# Reshaping a nanobody against a CGNR zinc finger protein

Our target was a zinc finger CGNR domain-containing protein from Actinomycetes: MSNESIRLGWWWYPMDVLLDLLNSRPLINGEEQDALADPAEGRRWAREHGGDGSLAELTLLREARDALRDVARGKSSPAALGPLLEGVHQTPEITADGLRWTVVTPPHARLAVETVLAWAATEHNMPGRLRPCANDACQLFLLDRSRANRARWCSMAVCGNREKARRHYERTR

Our starting binder was a nanobody of 113 residues: QVQLQESGGGLVQAGGSLRLSCAASGNISSLGIMGWYRQAPGKEREFVAAIFTWGLKIYADSVKGRFTISRDNAKNTVYLQMNSLKPEDTAVYYCASITYGYWGQGTQVTVSS

Folding the sequences together gives this model.
């Protein structure tokens, strides 16, 4: 299975877009960064990930991102993602090559919807592998592909140093 | 399955420069956040630099201003330009996909005084 896509039902969803979206709002040295905050940069981000690059699409991507981040961190129920799928349905088509299912979305919603569906497929096919960094102050997410399912933080100096210092302080009290 | 291969290491005099490359192969769609780490003899592996898919770059304090990370998404390649090298930079340098946990085998960099 490719890192680009993960299957649920009759189609594949872009896992790489999901991870890039989840990690588009990191906290670096106490300063929040946001790849989607500036409209020109955010619309470019969307186009580079296969979107149409409209402002409406960017708005939906920001909403999907923030809802997905809360769900993946356990701060919200997966049911909070439901509104993002409003107006979404599957349409069957008989083609020369047989039955094909097409996901139909409201205008400009395709990329955001696909990230929500990619999350659902990831949770189904790789349970427990998509996790936030173990440092509570870190804003990054990992997809643990190790055999032992042991990746707990992103290993960058900001995240790793903070977590090690916190654990040491707590153990010596 | 994704494989990462570093190249560009070698022996260089203090004050010199080297450029490391990390080429990815296999079923690649995206490598996510990419980074460089290093491990000197008898020391733990330490973070050097990282780059996000949209270009945000992060450096360890010990290399800031001297090292530059970059990526070429079309070639699935990440680079580390190392300038003003010091003997303390001597280590095996590893490339990694931080998001997905893939690691290269490492390339030796030796800086002589």
């Amino acid at each position: 299975m490719s890192n680009e896509s993960i299957r649920l039902g009759w189609w594949w969803y872009p896992m790489d877009v999901l991870l890039d979206l989840l990690n588009s709002r990191p906290l670096i040295n106490g300063e929040e960064q946001d790849a989607l905050a500036d409209p020109a940069e955010g619309r470019r981000w969307a186009r580079e990930h296969g979107g149409d690059g409209s402002l409406a699409e960017l708005t939906l991507l920001r909403e999907a991102r923030d809802a997905l981040r809360d769900v993946a961190r356990g701060k919200s129920s997966p049911a909070a993602l439901g509104p993002l799928l409003e107006g979404v349905h599957q349409t069957p088509e008989i083609t020369a090559d047989g039955l094909r299912w097409t996901v139909v979305t409201p205008p400009h919603a395709r990329l955001a919807v696909e990230t929500v569906l990619a999350w659902a497929a990831t949770e189904h096919n790789m349970p427990g592998r998509l996790r936030p960094c173990a440092n509570d102050a870190c804003q990054l997410f990992l997809l643990d592909r190790s055999r032992a399912n042991r990746a707990r933080w992103c290993s960058m100096a900001v995240c790793g140093n903070r977590e090690k210092a916190r654990r040491h302080y707590e153990r010596t009290r | 399955q994704v494989q990462l291969q570093e190249s560009g290491g070698g022996l260089v005099q203090a004050g010199g420069s080297l450029r490391l490359s990390c080429a990815a192969s296999g079923n690649i769609s995206s490598l996510g956040i990419m980074g460089w780490y290093r491990q000197a003899p008898g020391k733990e592996r330490e973070f050097v630099a990282a780059i996000f898919t949209w270009g945000l770059k992060i450096y360890a304090d010990s290399v800031k201003g001297r090292f530059t990370i970059s990526r070429d998404n079309a070639k699935n390649t990440v680079y580390l330009q190392m300038n003003s090298l010091k003997p303390e930079d001597t280590a095996v340098y590893y490339c990694a996909s931080i998001t997905y946990g893939y690691w290269g085998q490492g390339t030796q960099v030796t800086v002589s005084s």

Let's begin with the site. The nanobody's CDR1 and CDR2 loops met a target helix carrying Asp16, Asp20 and Asn23, and CDR2 also covered the target's loop residues Pro26 and Ile28. CDR3 lay against the target's helical Leu19, strand residue Leu143 and nearby Arg145. Numbering is sequential along each chain, with no antibody scheme.

All structures and binding changes here were computed by a predictive model, not measured. Each mutant was built from, and compared with, the best design so far, which we'll call the template.

## S29G and F52M

Here's the takeaway for S29G with F52M: predicted binding deteriorated sharply. The binder's Phe52 had rested against the target's Pro26, Ile28 and Leu140, whereas methionine reached only Pro26. Gly29 gave up serine's faint contacts, and the binder's Trp54 lost the target's Trp45. A flexible chain may cover this nonpolar patch less well than a ring.

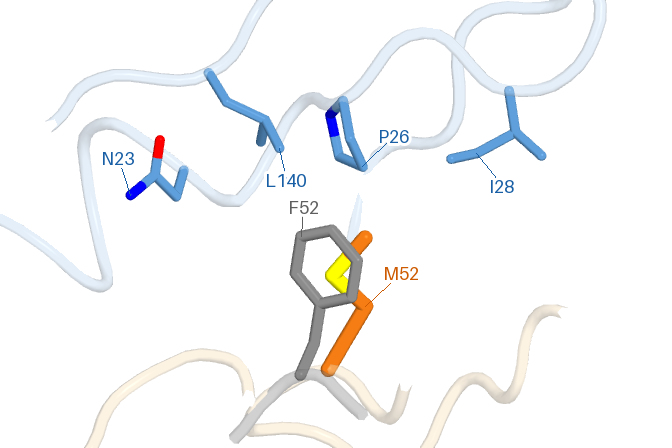
F52M is shown with the old side chain in gray, the new in orange, and target residues Asn23, Pro26, Ile28 and Leu140 in blue. Only one of the repeated predictions is pictured each time, with dashes for its possible hydrogen bonds; the text counts only contacts that most of the models share.

## G32S and L56M

The G32S, L56M mutant was predicted to bind about as well as the template. The binder's Ser32 only grazed the target's Leu19 and Asp20, while position 56 traded the target's Gln33 for Pro26. The pose shifted, with CDR2 gaining contacts to the target's Asp20 as its Trp54 left Pro26. Gains and losses may have cancelled, and neither mutation was kept.

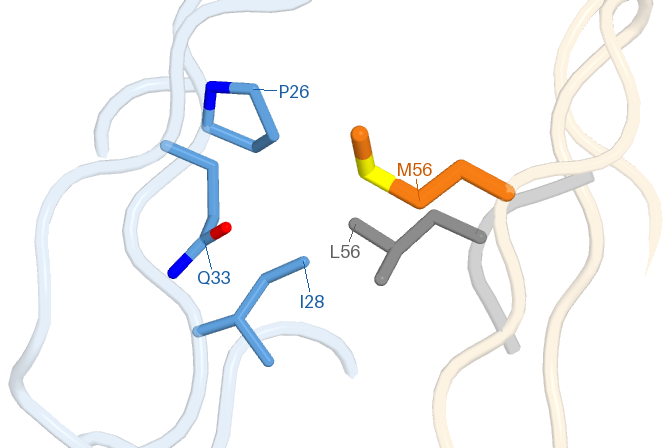
L56M appears beside target residues Pro26, Ile28 and Gln33.

## S30L and A50G

All told, the S30L, A50G mutant bound more strongly in the model, and it became the template. The binder's Ser30 had touched the target's Asp16; Leu30 made no lasting contact, and neighboring Ser29 took over that role. Position 50 had no stable target contact before or after. These contacts don't readily explain the gain, and neither mutation can be credited alone.

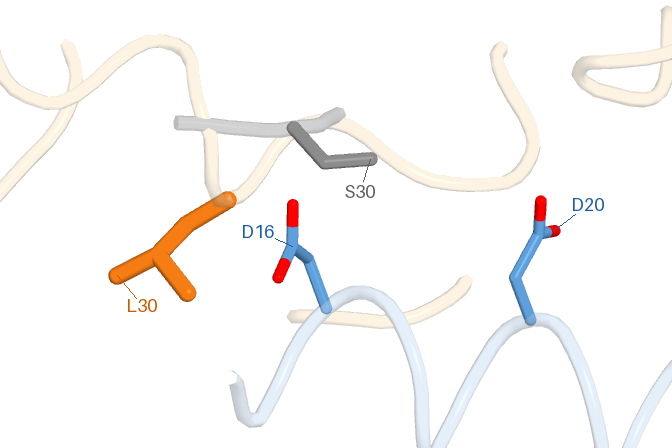
S30L is shown near the target's Asp16 and Asp20.

## I58P and T99H

Following I58P and T99H, the target was expected to be bound less well than by the template. In CDR2, Pro58 kept the target's Ile28 but lost Val158. In CDR3, His99 preserved threonine's contact with the target's Leu19 and its backbone hydrogen bond to Leu143, and added Asp20. The nanobody shifted, making some new contacts while its Ser29 and Ile33 lost others. Proline's rigidity or histidine's bulk may have unsettled the fit.

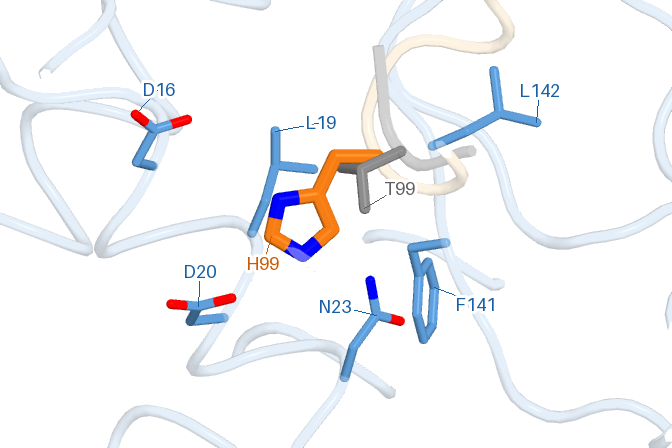
T99H is drawn among target residues including Leu19, Asp20 and Asn23.

## F52Y and Y100V

For F52Y with Y100V, the takeaway was a large drop in predicted binding. The binder's Tyr52 held the target's Pro26 but lost Ile28 and Leu140. Its Tyr100 had covered the target's Leu19 and Leu143, whereas valine, in a shifted pose, met Arg145 instead. Notice that two nonpolar patches lost coverage together, so either could account for the drop.

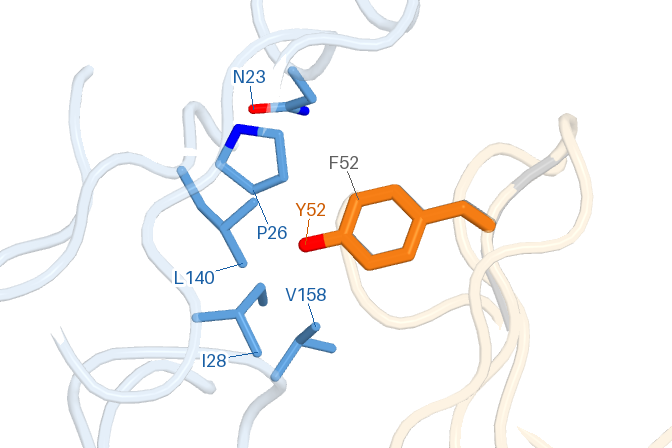
F52Y is shown with the target's Asn23, Pro26, Ile28, Leu140 and Val158.

## T53K and W54Y

The T53K, W54Y mutant was predicted to bind far worse. Lys53 exchanged threonine's contact with the target's Asp20 for a salt bridge to Asp16. The binder's Trp54 had spanned the target's Asn23, Ser24, Pro26, Ala35 and Trp45, but tyrosine lay against Glu48 and His49 instead. A new charge pair apparently could not make up for the indole's broad footprint.

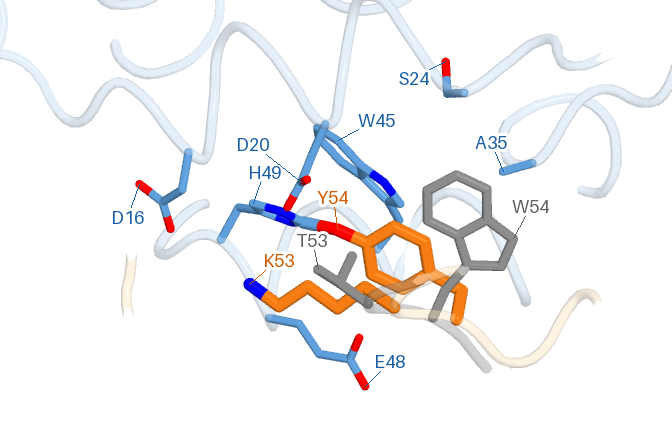
W54Y and T53K appear with target residues including Asp16, Asp20, Trp45, Glu48 and His49.

## F52M and I98K

Altogether, the F52M, I98K mutant bound much more weakly in the model. In the template, Phe52 covered the target's Pro26, Ile28 and Leu140, and Ile98 just brushed its Leu142. The mutant could not be placed reliably, so we have no new contacts to read. Losing the ring and putting a charge near leucine are both plausible costs.

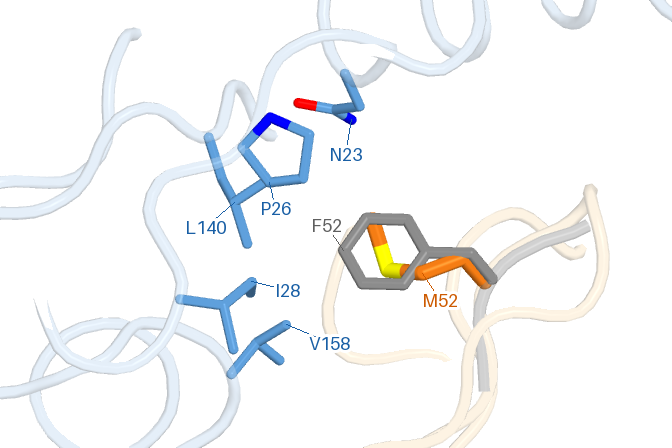
F52M is overlaid on the template's pose, near target residues including Pro26, Ile28 and Leu140.

## T53S and Y100H

After T53S and Y100H, predicted binding was weaker than the template's. Ser53 hydrogen-bonded to the target's Asp20, where threonine had simply rested. His100 kept the target's Leu19 and added Asp16 and a backbone hydrogen bond to Arg145, but lost Leu143. The pose moved, and the binder's Ser29, Ile33 and Leu56 each lost a partner. The new polar bonds may have been a poor trade for that packing.

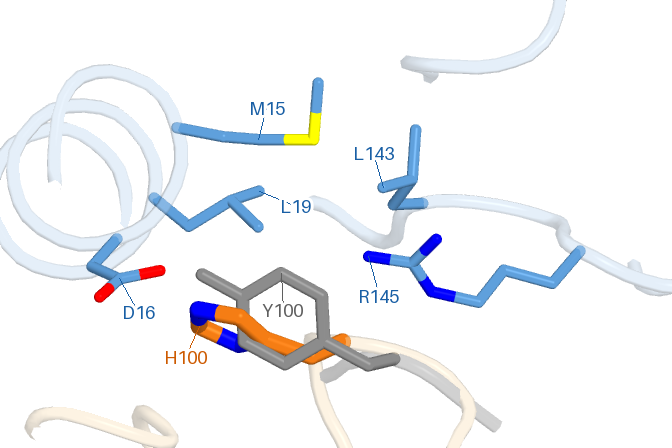
Y100H is shown with the target's Met15, Asp16, Leu19, Leu143 and Arg145.

## F52L and Y100W

Here's the takeaway for F52L with Y100W: computed binding fell steeply. The binder's ring at 52, against the target's Pro26, Ile28 and Leu140, became a branched chain, and its ring at 100, against Leu19 and Leu143, grew larger. No trustworthy pose emerged to explain the result, but staying hydrophobic was evidently not enough.

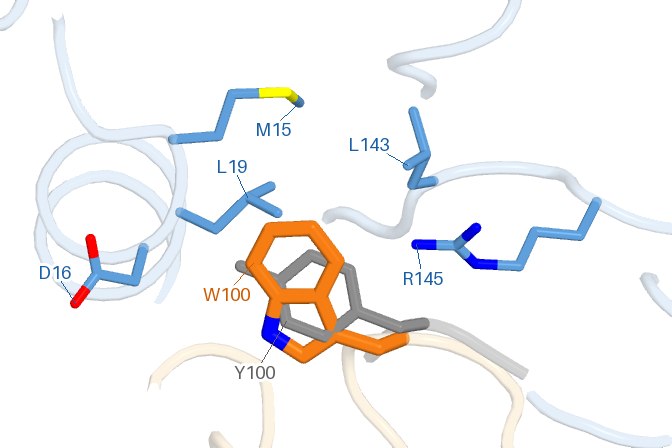
Y100W is drawn beside target residues including Leu19, Leu143 and Arg145.

## I98L and T99Q

The I98L, T99Q mutant was predicted to bind worse. Where Ile98 had skimmed the target's Leu142, leucine met Ser155 and Met156. Gln99 retained threonine's contacts and added a hydrogen bond to the target's Asn23. The nanobody shifted, its Ile58 moving from the target's Val158 to Met156. With so much apparently gained, the contacts leave this loss unexplained.

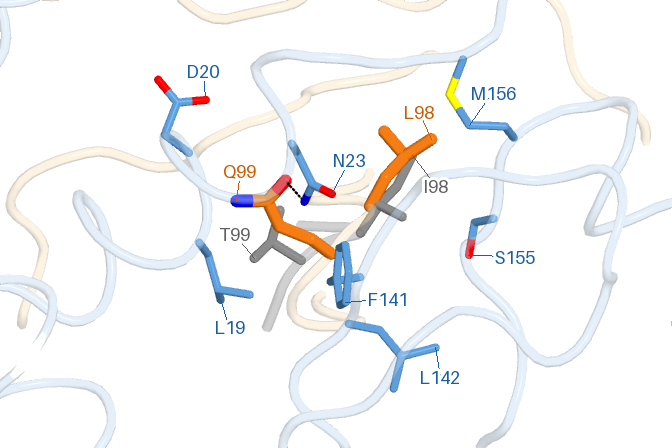
T99Q and I98L appear with target residues including Leu19, Asn23, Leu142, Ser155 and Met156.

## Y100L and Y102L

All told, the Y100L, Y102L mutant bound far more weakly in the model. Leu100 kept the target's Leu143 but lost Leu19. The binder's Tyr102 had both leaned on and hydrogen-bonded to the target's Arg145, and leucine did neither. The pose also shifted. Leucine, shorter and without a hydroxyl, probably could not span the same surface.

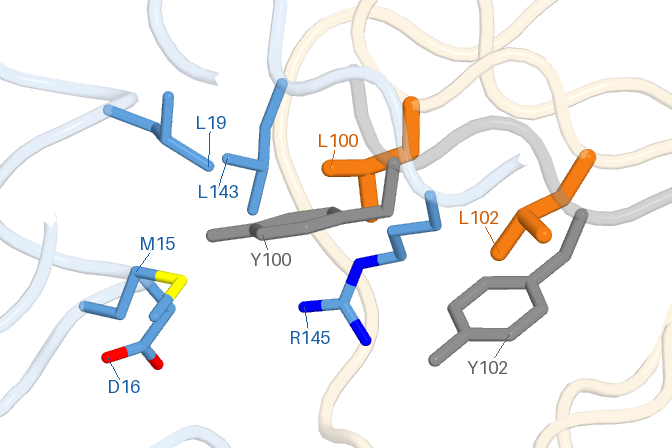
Y100L and Y102L are shown near target residues including Leu19, Leu143 and Arg145.

## L30S and T99S

Following L30S and T99S, the target was predicted to be bound worse than by the template. The restored Ser30 took the target's Asp16 back from Ser29, and Ser99 kept threonine's contacts with the target's Leu19 and Leu143. Among other rearrangements, the binder's Tyr102 lost its hydrogen bond to the target's Arg145. This fits a benefit from Leu30, although threonine's missing methyl group could also have mattered.

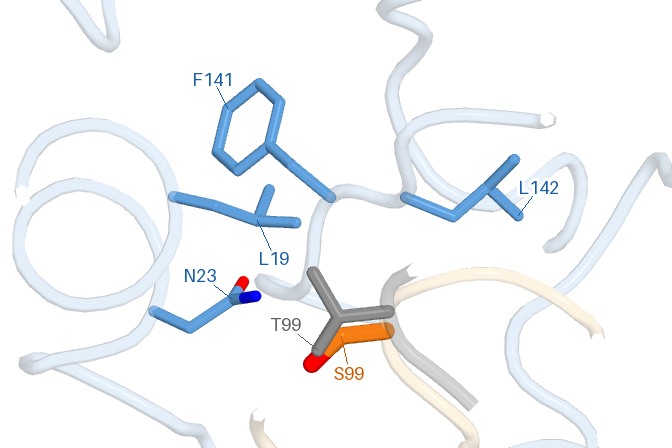
T99S is drawn with the target's Leu19, Asn23, Phe141 and Leu142.

## F52S and Y100F

The takeaway for F52S with Y100F was that predicted binding deteriorated greatly. Serine removed the binder's ring from the target's Pro26, Ile28 and Leu140 patch, while phenylalanine removed only a hydroxyl from the ring that had met Leu19 and Leu143. The first looks more disruptive, but with paired mutations and no dependable pose, that remains an inference.

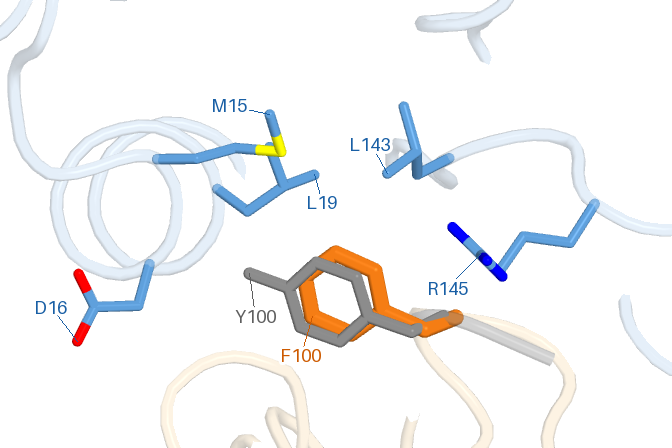
Y100F is overlaid on the template's pose, beside target residues including Leu19, Leu143 and Arg145.

## T53R and Y102L

The T53R, Y102L mutant was expected to bind about as well as the template, and it was not carried forward. Where threonine had touched the target's Asp20, Arg53 formed salt bridges with both Asp16 and Asp20. Leu102 again lost the target's Arg145. Either the salt bridges offset that loss, or Tyr102 mattered little, which would implicate Y100L in the earlier double-leucine mutant.

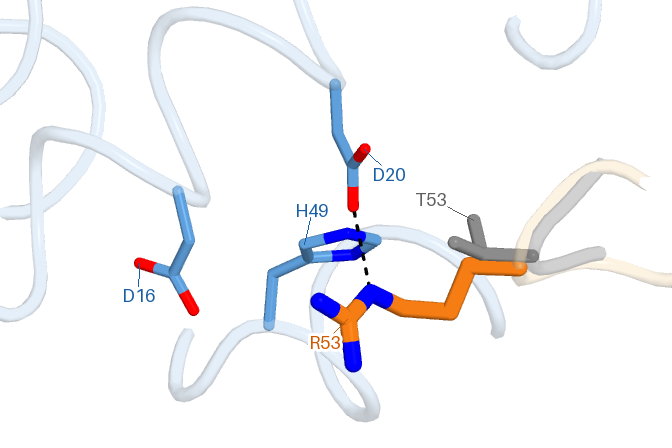
T53R is shown with the target's Asp16, Asp20 and His49.

## S29H and F52W

Overall, the S29H, F52W mutant bound more strongly in the model, and it became the template. His29 kept serine's contact with the target's Asp16 and added a hydrogen bond to it. Trp52 still covered the target's Pro26, Ile28 and Leu140, and also hydrogen-bonded to the backbone of Asn23. An indole offers both a flat face and an NH donor, which probably suited this patch, though either mutation could have driven the gain.

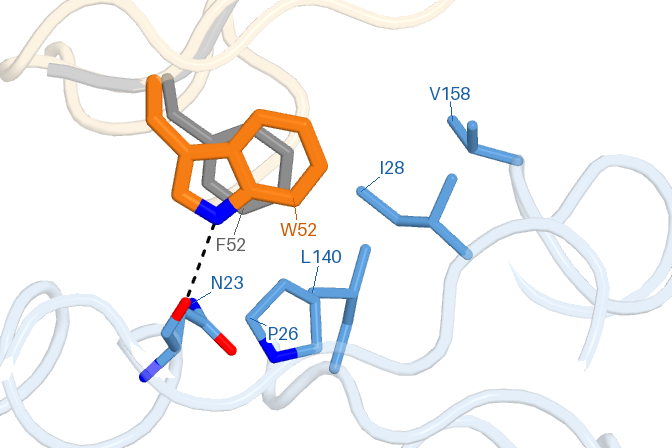
F52W appears among the target's Asn23, Pro26, Ile28, Leu140 and Val158.

## What this target wants from a binder

The best design carried S29H, S30L, A50G and F52W, and was predicted, with a confident interface, to bind far better than the start: QVQLQESGGGLVQAGGSLRLSCAASGNIHLLGIMGWYRQAPGKEREFVAGIWTWGLKIYADSVKGRFTISRDNAKNTVYLQMNSLKPEDTAVYYCASITYGYWGQGTQVTVSS

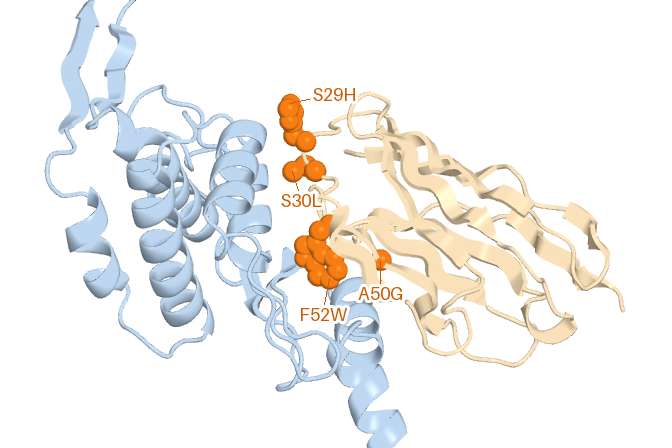
The whole final complex shows the target in pale blue and the binder in pale orange, with side chains that differ from the start as orange spheres.

So what did the predictions favor? They favored large aromatics in CDR2: Trp52 over the target's Pro26, Ile28 and Leu140, and Trp54 reaching from its Asp20 and Asn23 to Trp45. In CDR3, they favored Tyr100 across the target's Leu19 and Leu143, next to Thr99 with its backbone bond to Leu143.

At the target's acidic Asp16 and Asp20, the best model placed hydrogen-bonding partners, the binder's His29 and Thr53. Its Tyr102 engaged the target's Arg145, though leucine there was tolerated alongside Arg53. Leu30 and Gly50 were favored as a pair without steadily touching the target.

The predictions argued against methionine, leucine, serine or tyrosine at binder position 52, and against replacing Trp54, Thr99 or Tyr100. Each of those mutations came with a second, so individual blame remains uncertain. Broadly, the predictions favored adding hydrogen bonds while keeping the aromatic packing in place.